The target is a ferredoxin from Pseudomonadota, or possibly one domain of it: MYVILTTKPDEFHTVMEDGVTSVESYDYIFYGRKRANFTIAQIDGAERITIVEDTPPNIVNKVPSKLFESFGTLEEARAELDTLTHYGSMDIELRLV

The starting binder is a nanobody, numbered sequentially along its chain: EVQLVESGGGLVQPGGSLRLSCAASGFKLSNALSAWYRQAPGKGRELVAGINMFGATKYADSVKGRFTISRDNAKNTLYLQMNSLRPEDTAVYYCAAKPLYAPGGLVGPMYWGQGTLVTVSS

Folding the sequences together gives this model.
């Protein structure tokens, strides 16, 4: 079971804590600038995912892991990532990191 | 509470224009995948235009060059400018969004508005 975890620089980031295993991680490049990171992960024992807001007052959110849309296969998670990012023929790149 | 409220639908002559609006609450459109869909009588719901959290856009082939999706982050509002309207554009238009993050921890499936009717009468 796979989920997609998002970090948007200067707005929020997802904390990779125990019970979350990164499988594939991609930097989203839009017109030559990194605008986000998308990580396909497996949830193994984590009941909550930590998301930290990067603007004051830097709120920490503990989001129940079951609220994340999950995918049965890695291929399904990759297809959803394409949907989230494939909009338009603009200058975009998903760079595996 | 997540809400999407469409407005701007109505009756228009072929070749005319309409601007649809969708006011969003409960999350920021800048942290969501957003789109307009439409459903004509007797047909399935189809993607018309989408805009991702970074401003990248996508259009159905049938509306390219005539329709423009845009987003006002300060007003948290999604727009669809529809020009050169044709009778085949007649449909209920739906605002839709998939939040990737919202304060309070919402990470959602796709949420839908109630729809606004656009009728292009020949």
């Amino acid at each position: 079971m796979y989920v997609i975890l998002t970090t948007k620089p200067d707005e929020f980031h997802t904390v990779m804590e125990d019970g979350v295993t990164s499988v594939e991680s991609y930097d989203y490049i839009f017109y030559g600038r990194k605008r986000a990171n998308f990580t396909i992960a497996q949830i193994d024992g984590a009941e909550r995912i930590t998301i930290v807001e990067d603007t004051p007052p830097n709120i920490v959110n503990k989001v129940p892991s079951k609220l994340f849309e999950s995918f049965g296969t890695l291929e399904e998670a990759r297809a959803e990532l394409d949907t989230l990012t494939h909009y338009g023929s603009m200058d975009i790149e998903l760079r595996l990191v | 509470e997540v809400q999407l409220v469409e407005s701007g639908g109505g009756l228009v002559q072929p070749g005319g224009s309409l601007r649809l609006s969708c006011a969003a609450s409960g999350f920021k459109l800048s942290n969501a995948l957003s789109a307009w869909y439409r459903q004509a009588p007797g047909k399935g719901r189809e993607l018309v235009a989408g805009i991702n959290m970074f401003g990248a856009t996508k259009y159905a082939d049938s509306v390219k060059g005539r329709f423009t999706i845009s987003r006002d982050n300060a007003k948290n509002t999604l727009y669809l400018q529809m020009n050169s309207l044709r009778p085949e554009d007649t449909a209920v238009y739906y605002c839709a969004a998939k939040p990737l993050y919202a304060p309070g921890g919402l990470v959602g499936p796709m949420y839908w508005g109630q729809g606004t009717l656009v009728t292009v009468s020949s």

The site spans strands, helices and a loop of the target. The strands offer aromatic side chains, including F12, Y28, F30, F38 and F68, among charged ones such as K8, E11, R35, E53 and E69. Helical residues E80 and L84 join in, as does Y87 in the loop. The nanobody meets this surface with all three of its binding loops, CDR1, CDR2 and CDR3.

All structures here are models, and every effect on binding is an estimate that no experiment has checked. We compare each candidate with the reference, the best design so far, beginning with the starting nanobody.

## Candidate 1: V107I

We begin in CDR3 with V107I, a swap predicted to be neutral. Valine rests against target F68, and isoleucine does the same. Both are branched and hydrophobic, and the extra carbon finds no new partner. The reference stays.

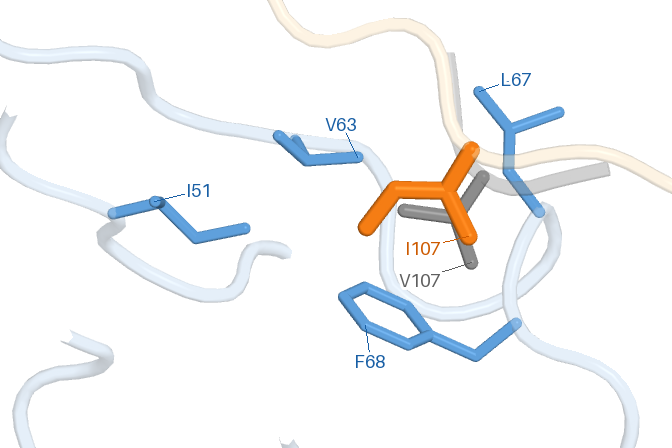
V107I, with the old side chain in gray, the new one in orange, and target I51, V63, L67 and F68 in blue. Throughout, dashed lines are the polar contacts of just the one model drawn; some don't hold up in repeat predictions, and the text doesn't count them.

## Candidate 2: M53G

In CDR2, M53G is also predicted to be neutral. Methionine lies against target K8, which glycine hardly reaches, while binder A56 picks up contact with target H86. Either methionine contributes little or the new contact compensates. We keep M53.

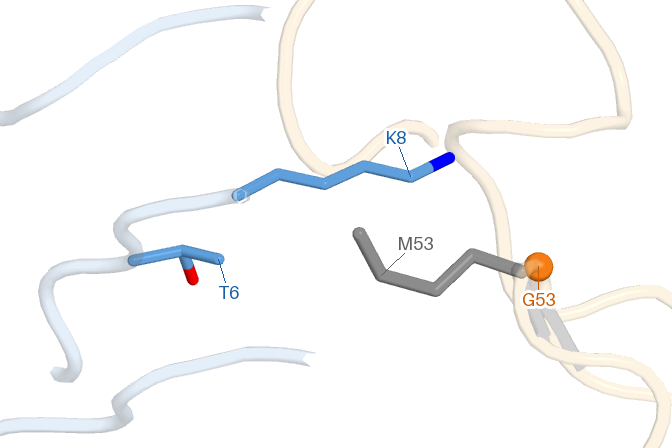
M53G beside target T6 and K8.

## Candidate 3: N31F and Y101E

Pairing N31F in CDR1 with Y101E in CDR3 is predicted to be strongly deleterious. In the reference, N31 hydrogen-bonds to target K8 and E11, while Y101 covers target F12 and I51 and hydrogen-bonds to E53 and N61. Phenylalanine lacks asparagine's polar group, and glutamate brings negative charge toward an acidic residue. Either could hurt, but the candidate cannot be placed reliably, so its contacts are unknown.

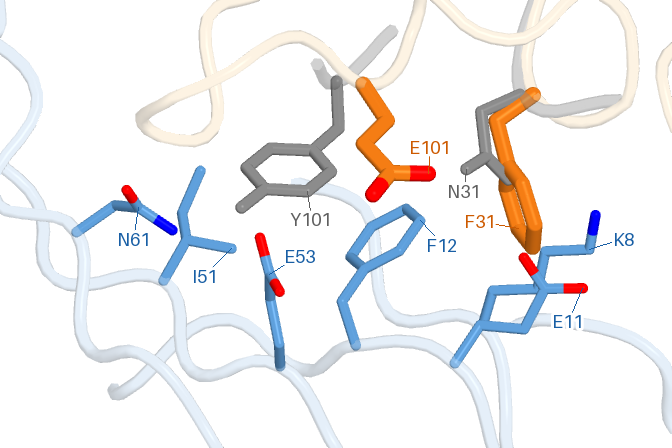
N31F and Y101E laid onto the reference pose, with target K8, E11, F12, I51, E53 and N61.

## Candidate 4: P99V and P103Y

The CDR3 swaps P99V and P103Y are together predicted to be deleterious. P99 has no consistent target partner, P103 only grazes target E53, and the new pose is too uncertain to read. Contacts therefore explain little. Proline restricts the backbone, so one or both may help shape the loop.

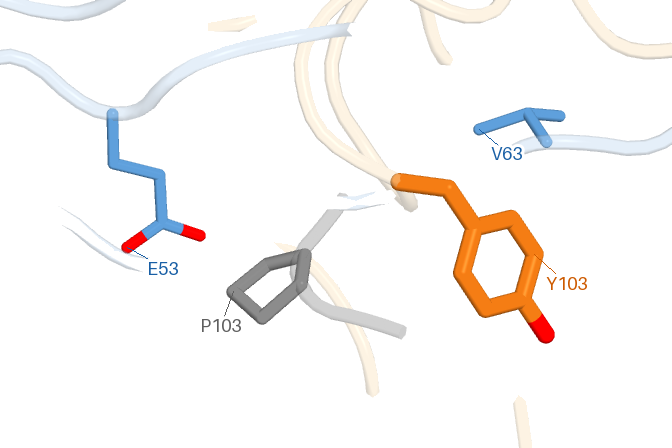
P103Y laid onto the reference pose, near target E53 and V63.

## Candidate 5: K98Y

For K98Y in CDR3, the prediction is strongly deleterious. Lysine forms salt bridges with target E69 and E80, which an uncharged tyrosine cannot replace. No dependable pose emerges, but the likely lesson is that this acidic patch favors a positive partner.

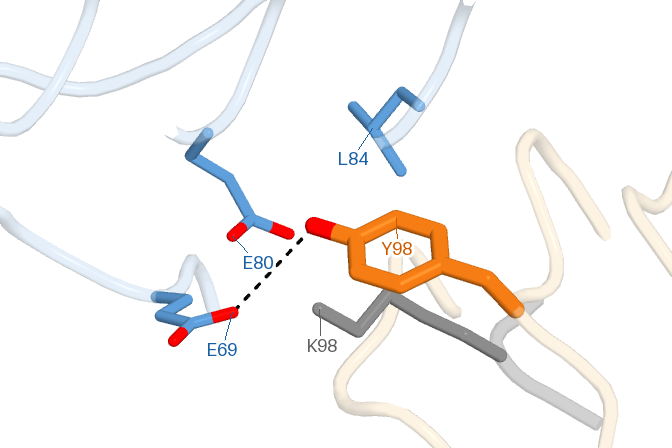
K98Y with target E69, E80 and L84.

## Candidate 6: L106R

Further along CDR3, L106R is predicted to be strongly beneficial. Leucine has no lasting contact with the target, whereas arginine lies against L67. Next door, the backbone of binder V107 now hydrogen-bonds to the backbone of target L67 and E69, and binder L100 reaches target F38. CDR2 gives up a little: N52 loses its hydrogen bond to target Y28, and F54 leaves target K8.

Notice that arginine makes no salt bridge here. It may instead help CDR3 settle where the backbones can pair. This candidate becomes the reference.

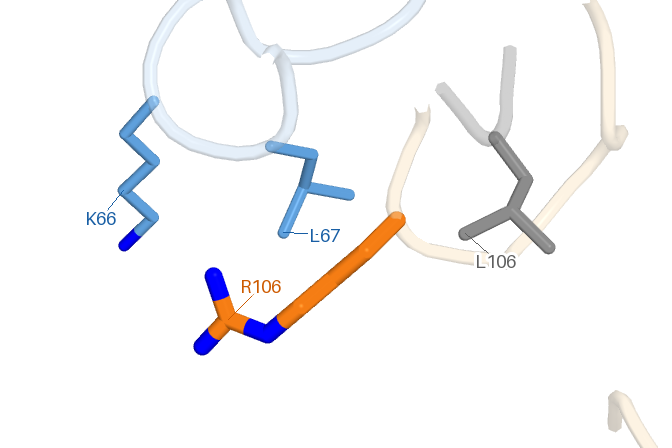
L106R near target K66 and L67, with the old binder laid onto the new pose.

## Candidate 7: R106Y

At the same position, R106Y is predicted to be deleterious. Tyrosine still touches target L67, but the backbone hydrogen bonds of binder V107 disappear, and binder P109 loses contact with target E69. Touching L67 is apparently not enough. Arginine's long, flexible side chain may allow a loop arrangement that neither leucine nor tyrosine supports, and we keep it.

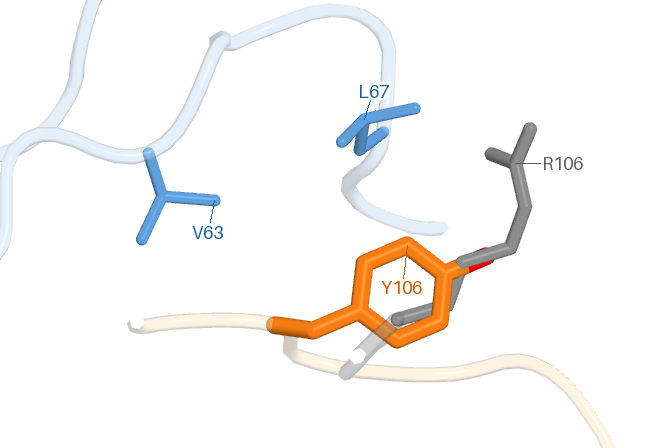
R106Y near target V63 and L67, with the old binder laid onto the new pose.

## Candidate 8: S30D and T57F

Combining S30D in CDR1 with T57F in CDR2 is predicted to be strongly deleterious. Position 30 retains its backbone hydrogen bond to target K8 but now puts a negative charge near target E11. Position 57 goes from skimming target Y87 and G88 to resting on M90. Binder N52 and F54 gain contacts, yet N31 leaves target F12 and V107 loses its backbone pairing. Repulsion is a plausible cause, though this candidate alone cannot separate the swaps.

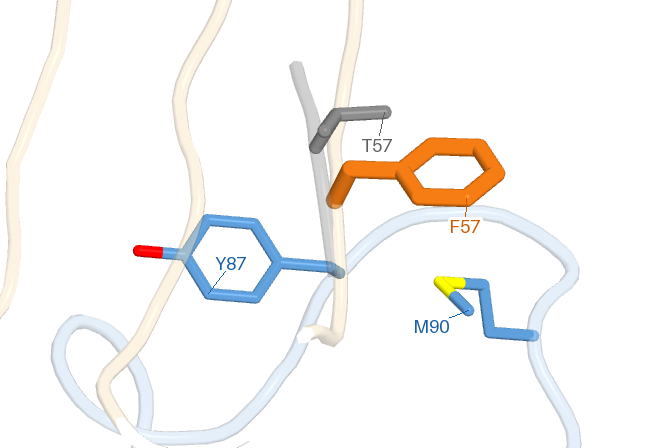
T57F, one swap of the pair, with target Y87 and M90.

## Candidate 9: A56G and L100F

A56G in CDR2 comes with L100F in CDR3, and the pair is predicted to be deleterious. Alanine's methyl group meets target Y87 and M90, while glycine only brushes Y87. Phenylalanine keeps leucine's contacts with target T6 and L84 but loses F38. Thinner packing at either position could outweigh a new backbone hydrogen bond between binder T57 and target G88.

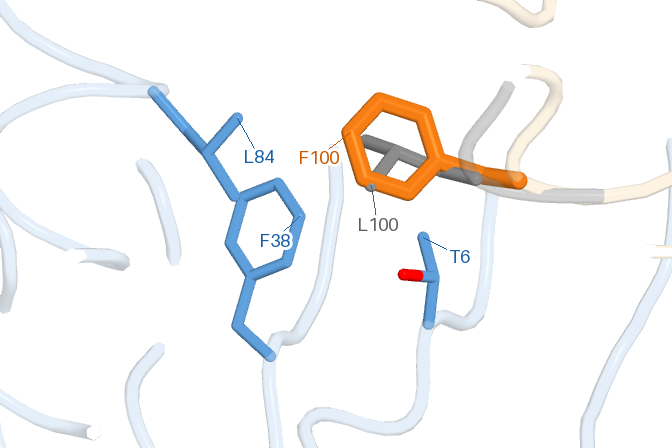
L100F among target T6, F38 and L84.

## Candidate 10: T57F

On its own, T57F is predicted to be neutral. The ring again reaches target M90, and binder N52 gains a hydrogen bond to the backbone of target L84, with no clear payoff. We keep threonine, and we can now reread candidate 8: its large loss points to S30D, probably through the acid placed near target E11.

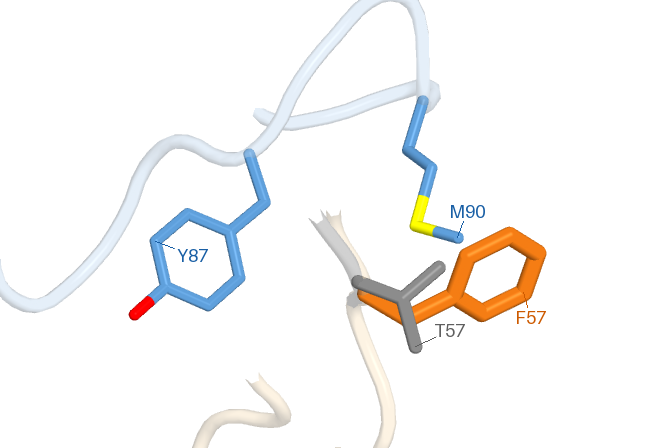
T57F beside target Y87 and M90.

## Candidate 11: V107I and P109F

Back in CDR3, V107I together with P109F is predicted to be beneficial. Isoleucine preserves the backbone pairing with target L67 and E69 and the contact with F68. Where proline meets only target E69, phenylalanine also reaches F68. Binder N52 regains its hydrogen bond to target Y28, while K98 loses its salt bridge to target E69.

Fuller hydrophobic cover of target F68 may explain the gain. The earlier neutral result for V107I hints at P109F, but that comparison uses a different reference. Both swaps go forward in the new reference.

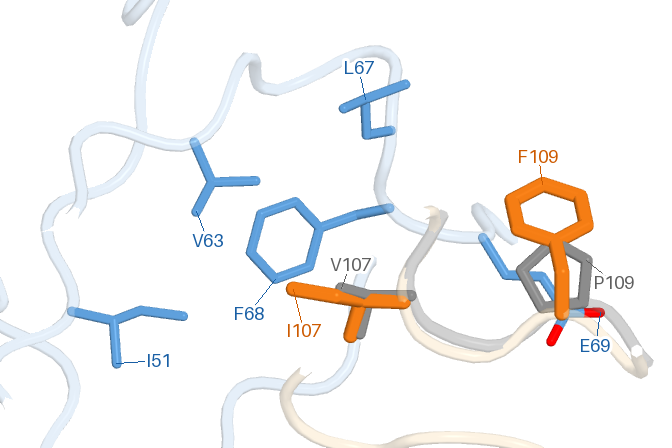
V107I and P109F with target I51, V63, L67, F68 and E69.

## Candidate 12: N31Y

The CDR1 swap N31Y is predicted to be deleterious. Asparagine hydrogen-bonds to target K8 and touches F12. Tyrosine spreads over target K8, E11 and F12, and hydrogen-bonds to E11 instead. Broader contact need not mean a better fit, and the small amide bonded to K8 seems to suit this spot better.

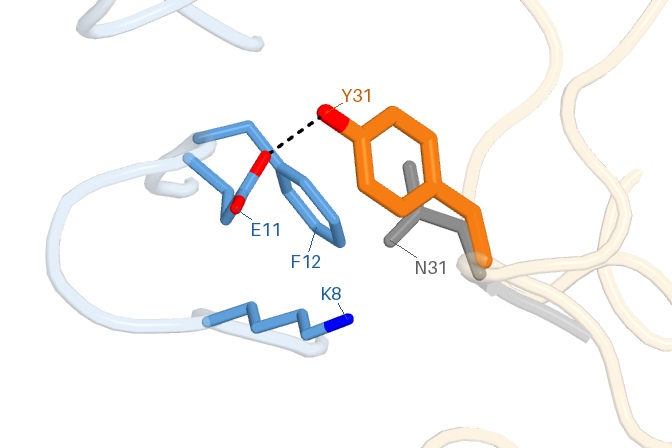
N31Y against target K8, E11 and F12.

## Candidate 13: I107T

With I107T in CDR3, the predicted effect is strongly deleterious. Threonine keeps the backbone hydrogen bonds and still meets target F68, but binder F109 loses F68 and binder M53 loses target K8. These changes look modest for so large an effect. A reasonable inference is that a polar hydroxyl is costly against a surface that accepts both valine and isoleucine.

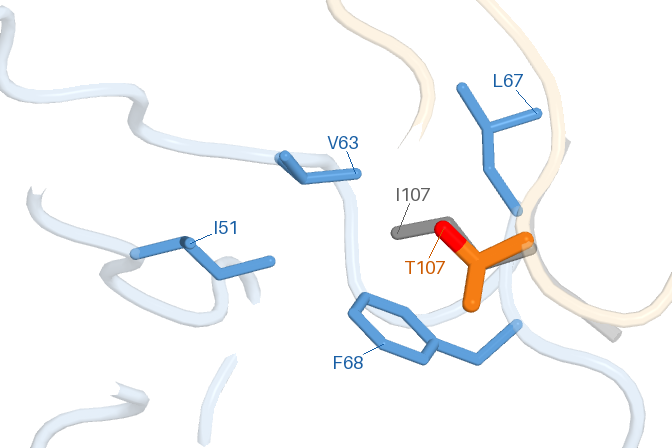
I107T among target I51, V63, L67 and F68.

## Candidate 14: Y101E

Now Y101E appears alone, and it is predicted to be strongly deleterious. Tyrosine lies across target F12, I51, E53 and N61, hydrogen-bonding to E53 and N61. Glutamate retains only the F12 contact and sets its charge close to E53. Binder A56 and L100 also lose target F30 and F38, respectively. Lost packing, lost hydrogen bonds and repulsion probably add together.

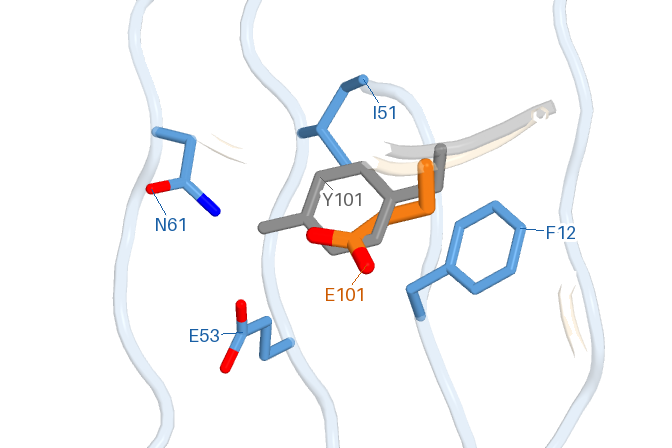
Y101E with target F12, I51, E53 and N61.

## Candidate 15: G108S

G108S, in CDR3, is predicted to be neutral. Serine makes fuller contact with target E69 than glycine does, and binder R106 gains a salt bridge to that same glutamate. Meanwhile binder F109 comes off target F68. The gains and the loss may cancel, and glycine stays.

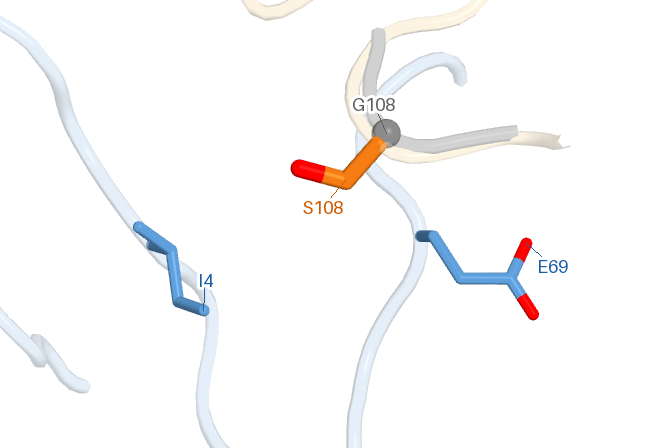
G108S near target I4 and E69.

## Candidate 16: F54D

In CDR2, the prediction for F54D is neutral. Phenylalanine spans target K8, Y28, F30, R35, A36 and F38. Aspartate stays against F30 and R35, hydrogen-bonds to Y28 and forms a salt bridge with R35. Among other shifts, binder M53 moves from target K8 onto Y28 and F38.

Here an acid finds a positive partner, and that, with methionine filling in, may make up for the missing ring. The reference is unchanged.

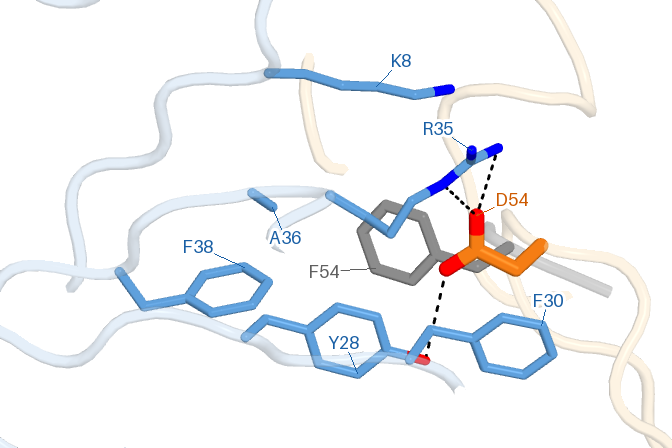
F54D with target K8, Y28, F30, R35, A36 and F38.

## Candidate 17: G50L and F54V

The CDR2 pair G50L and F54V is likewise predicted to be neutral. Leucine settles against target Y87, which glycine scarcely touches. Valine holds on to target Y28, F30 and R35 but gives up K8, A36 and F38. Binder A56 also reaches target Y87, and N52 hydrogen-bonds to the backbone of target L84. These additions may offset the smaller side chain at 54. Neither swap is kept.

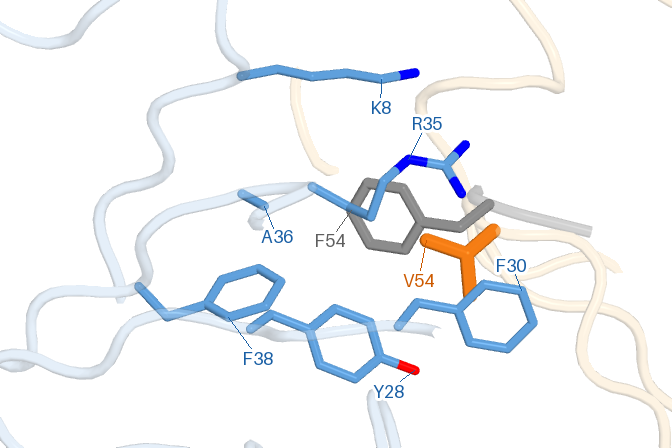
F54V with target K8, Y28, F30, R35, A36 and F38.

## Candidate 18: F54Y and Y101W

Taken together, F54Y in CDR2 and Y101W in CDR3 are predicted to be deleterious. Y54 adds a hydrogen bond to the backbone of target R35 but loses A36 and F38. W101 extends to target V63 but forfeits the hydrogen bonds to E53 and N61. Since position 54 tolerates other swaps, the missing hydroxyl at 101 is the likelier cause, although neither swap is tested alone.

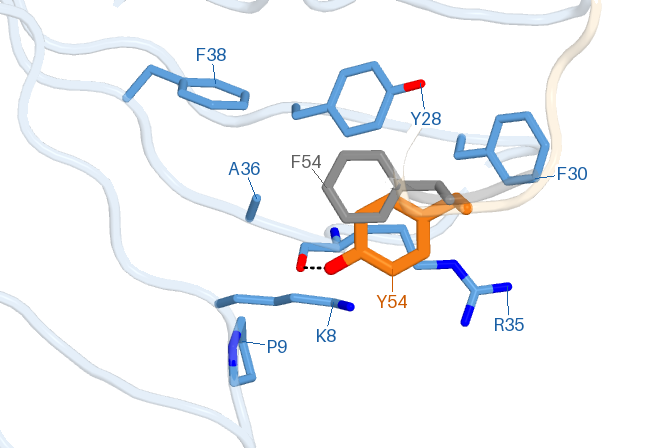
F54Y with target K8, P9, Y28, F30, R35, A36 and F38.

## Candidate 19: L33A

In CDR1, L33A is predicted to be neutral. Leucine sits against target L84 and Y87, and alanine falls almost out of reach of both. Binder A56 gains contact with Y87, which may compensate. The reference keeps leucine.

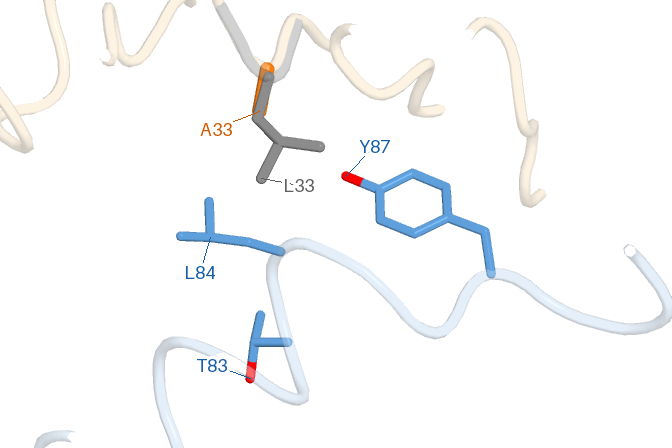
L33A beside target T83, L84 and Y87.

## What the target asks of a binder

The best design overall is candidate 11, carrying L106R, V107I and P109F: EVQLVESGGGLVQPGGSLRLSCAASGFKLSNALSAWYRQAPGKGRELVAGINMFGATKYADSVKGRFTISRDNAKNTLYLQMNSLRPEDTAVYYCAAKPLYAPGGRIGFMYWGQGTLVTVSS

Together these swaps are predicted to be strongly beneficial relative to the start, and confidence in the modeled interface is moderate.

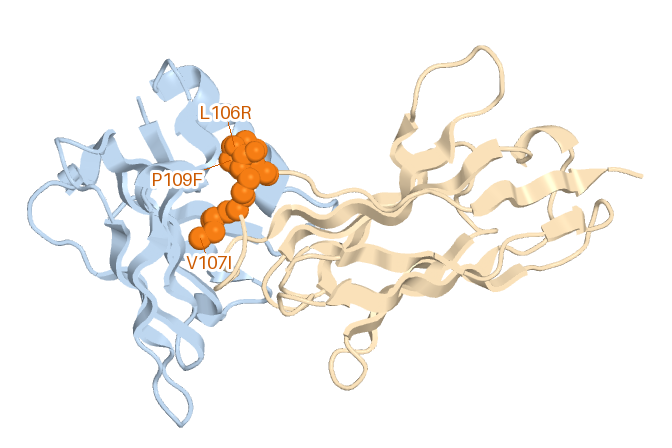
The final complex, with the target in pale blue, the binder in pale orange and the side chains that differ from the start as orange spheres.

The predictions favor an interface carried chiefly by CDR3, with its backbone paired to target L67 and E69. That arrangement goes with arginine at binder position 106. Target F68 is best served by a branched hydrophobic residue at 107, probably helped by phenylalanine at 109. Binder position 101 favors tyrosine, whose ring packs while its hydroxyl bonds to target E53 and N61, and position 98 favors a positive side chain facing target E80.

Elsewhere in the binder, the predictions favor small, uncharged polar residues at 30 and 31. Positions 33, 53, 54, 57 and 108 are more forgiving, even though F54 covers a broad patch. Keeping A56, P99, L100 and P103 is prudent, but that evidence comes only from paired swaps.

The models argue against acids near target E11 or E53, a polar side chain at binder 107, and large rings that displace existing hydrogen bonds or salt bridges. Added contact alone is a poor guide to predicted binding here, so ask of each swap whether its chemistry matches its neighbors and whether CDR3 stays in place.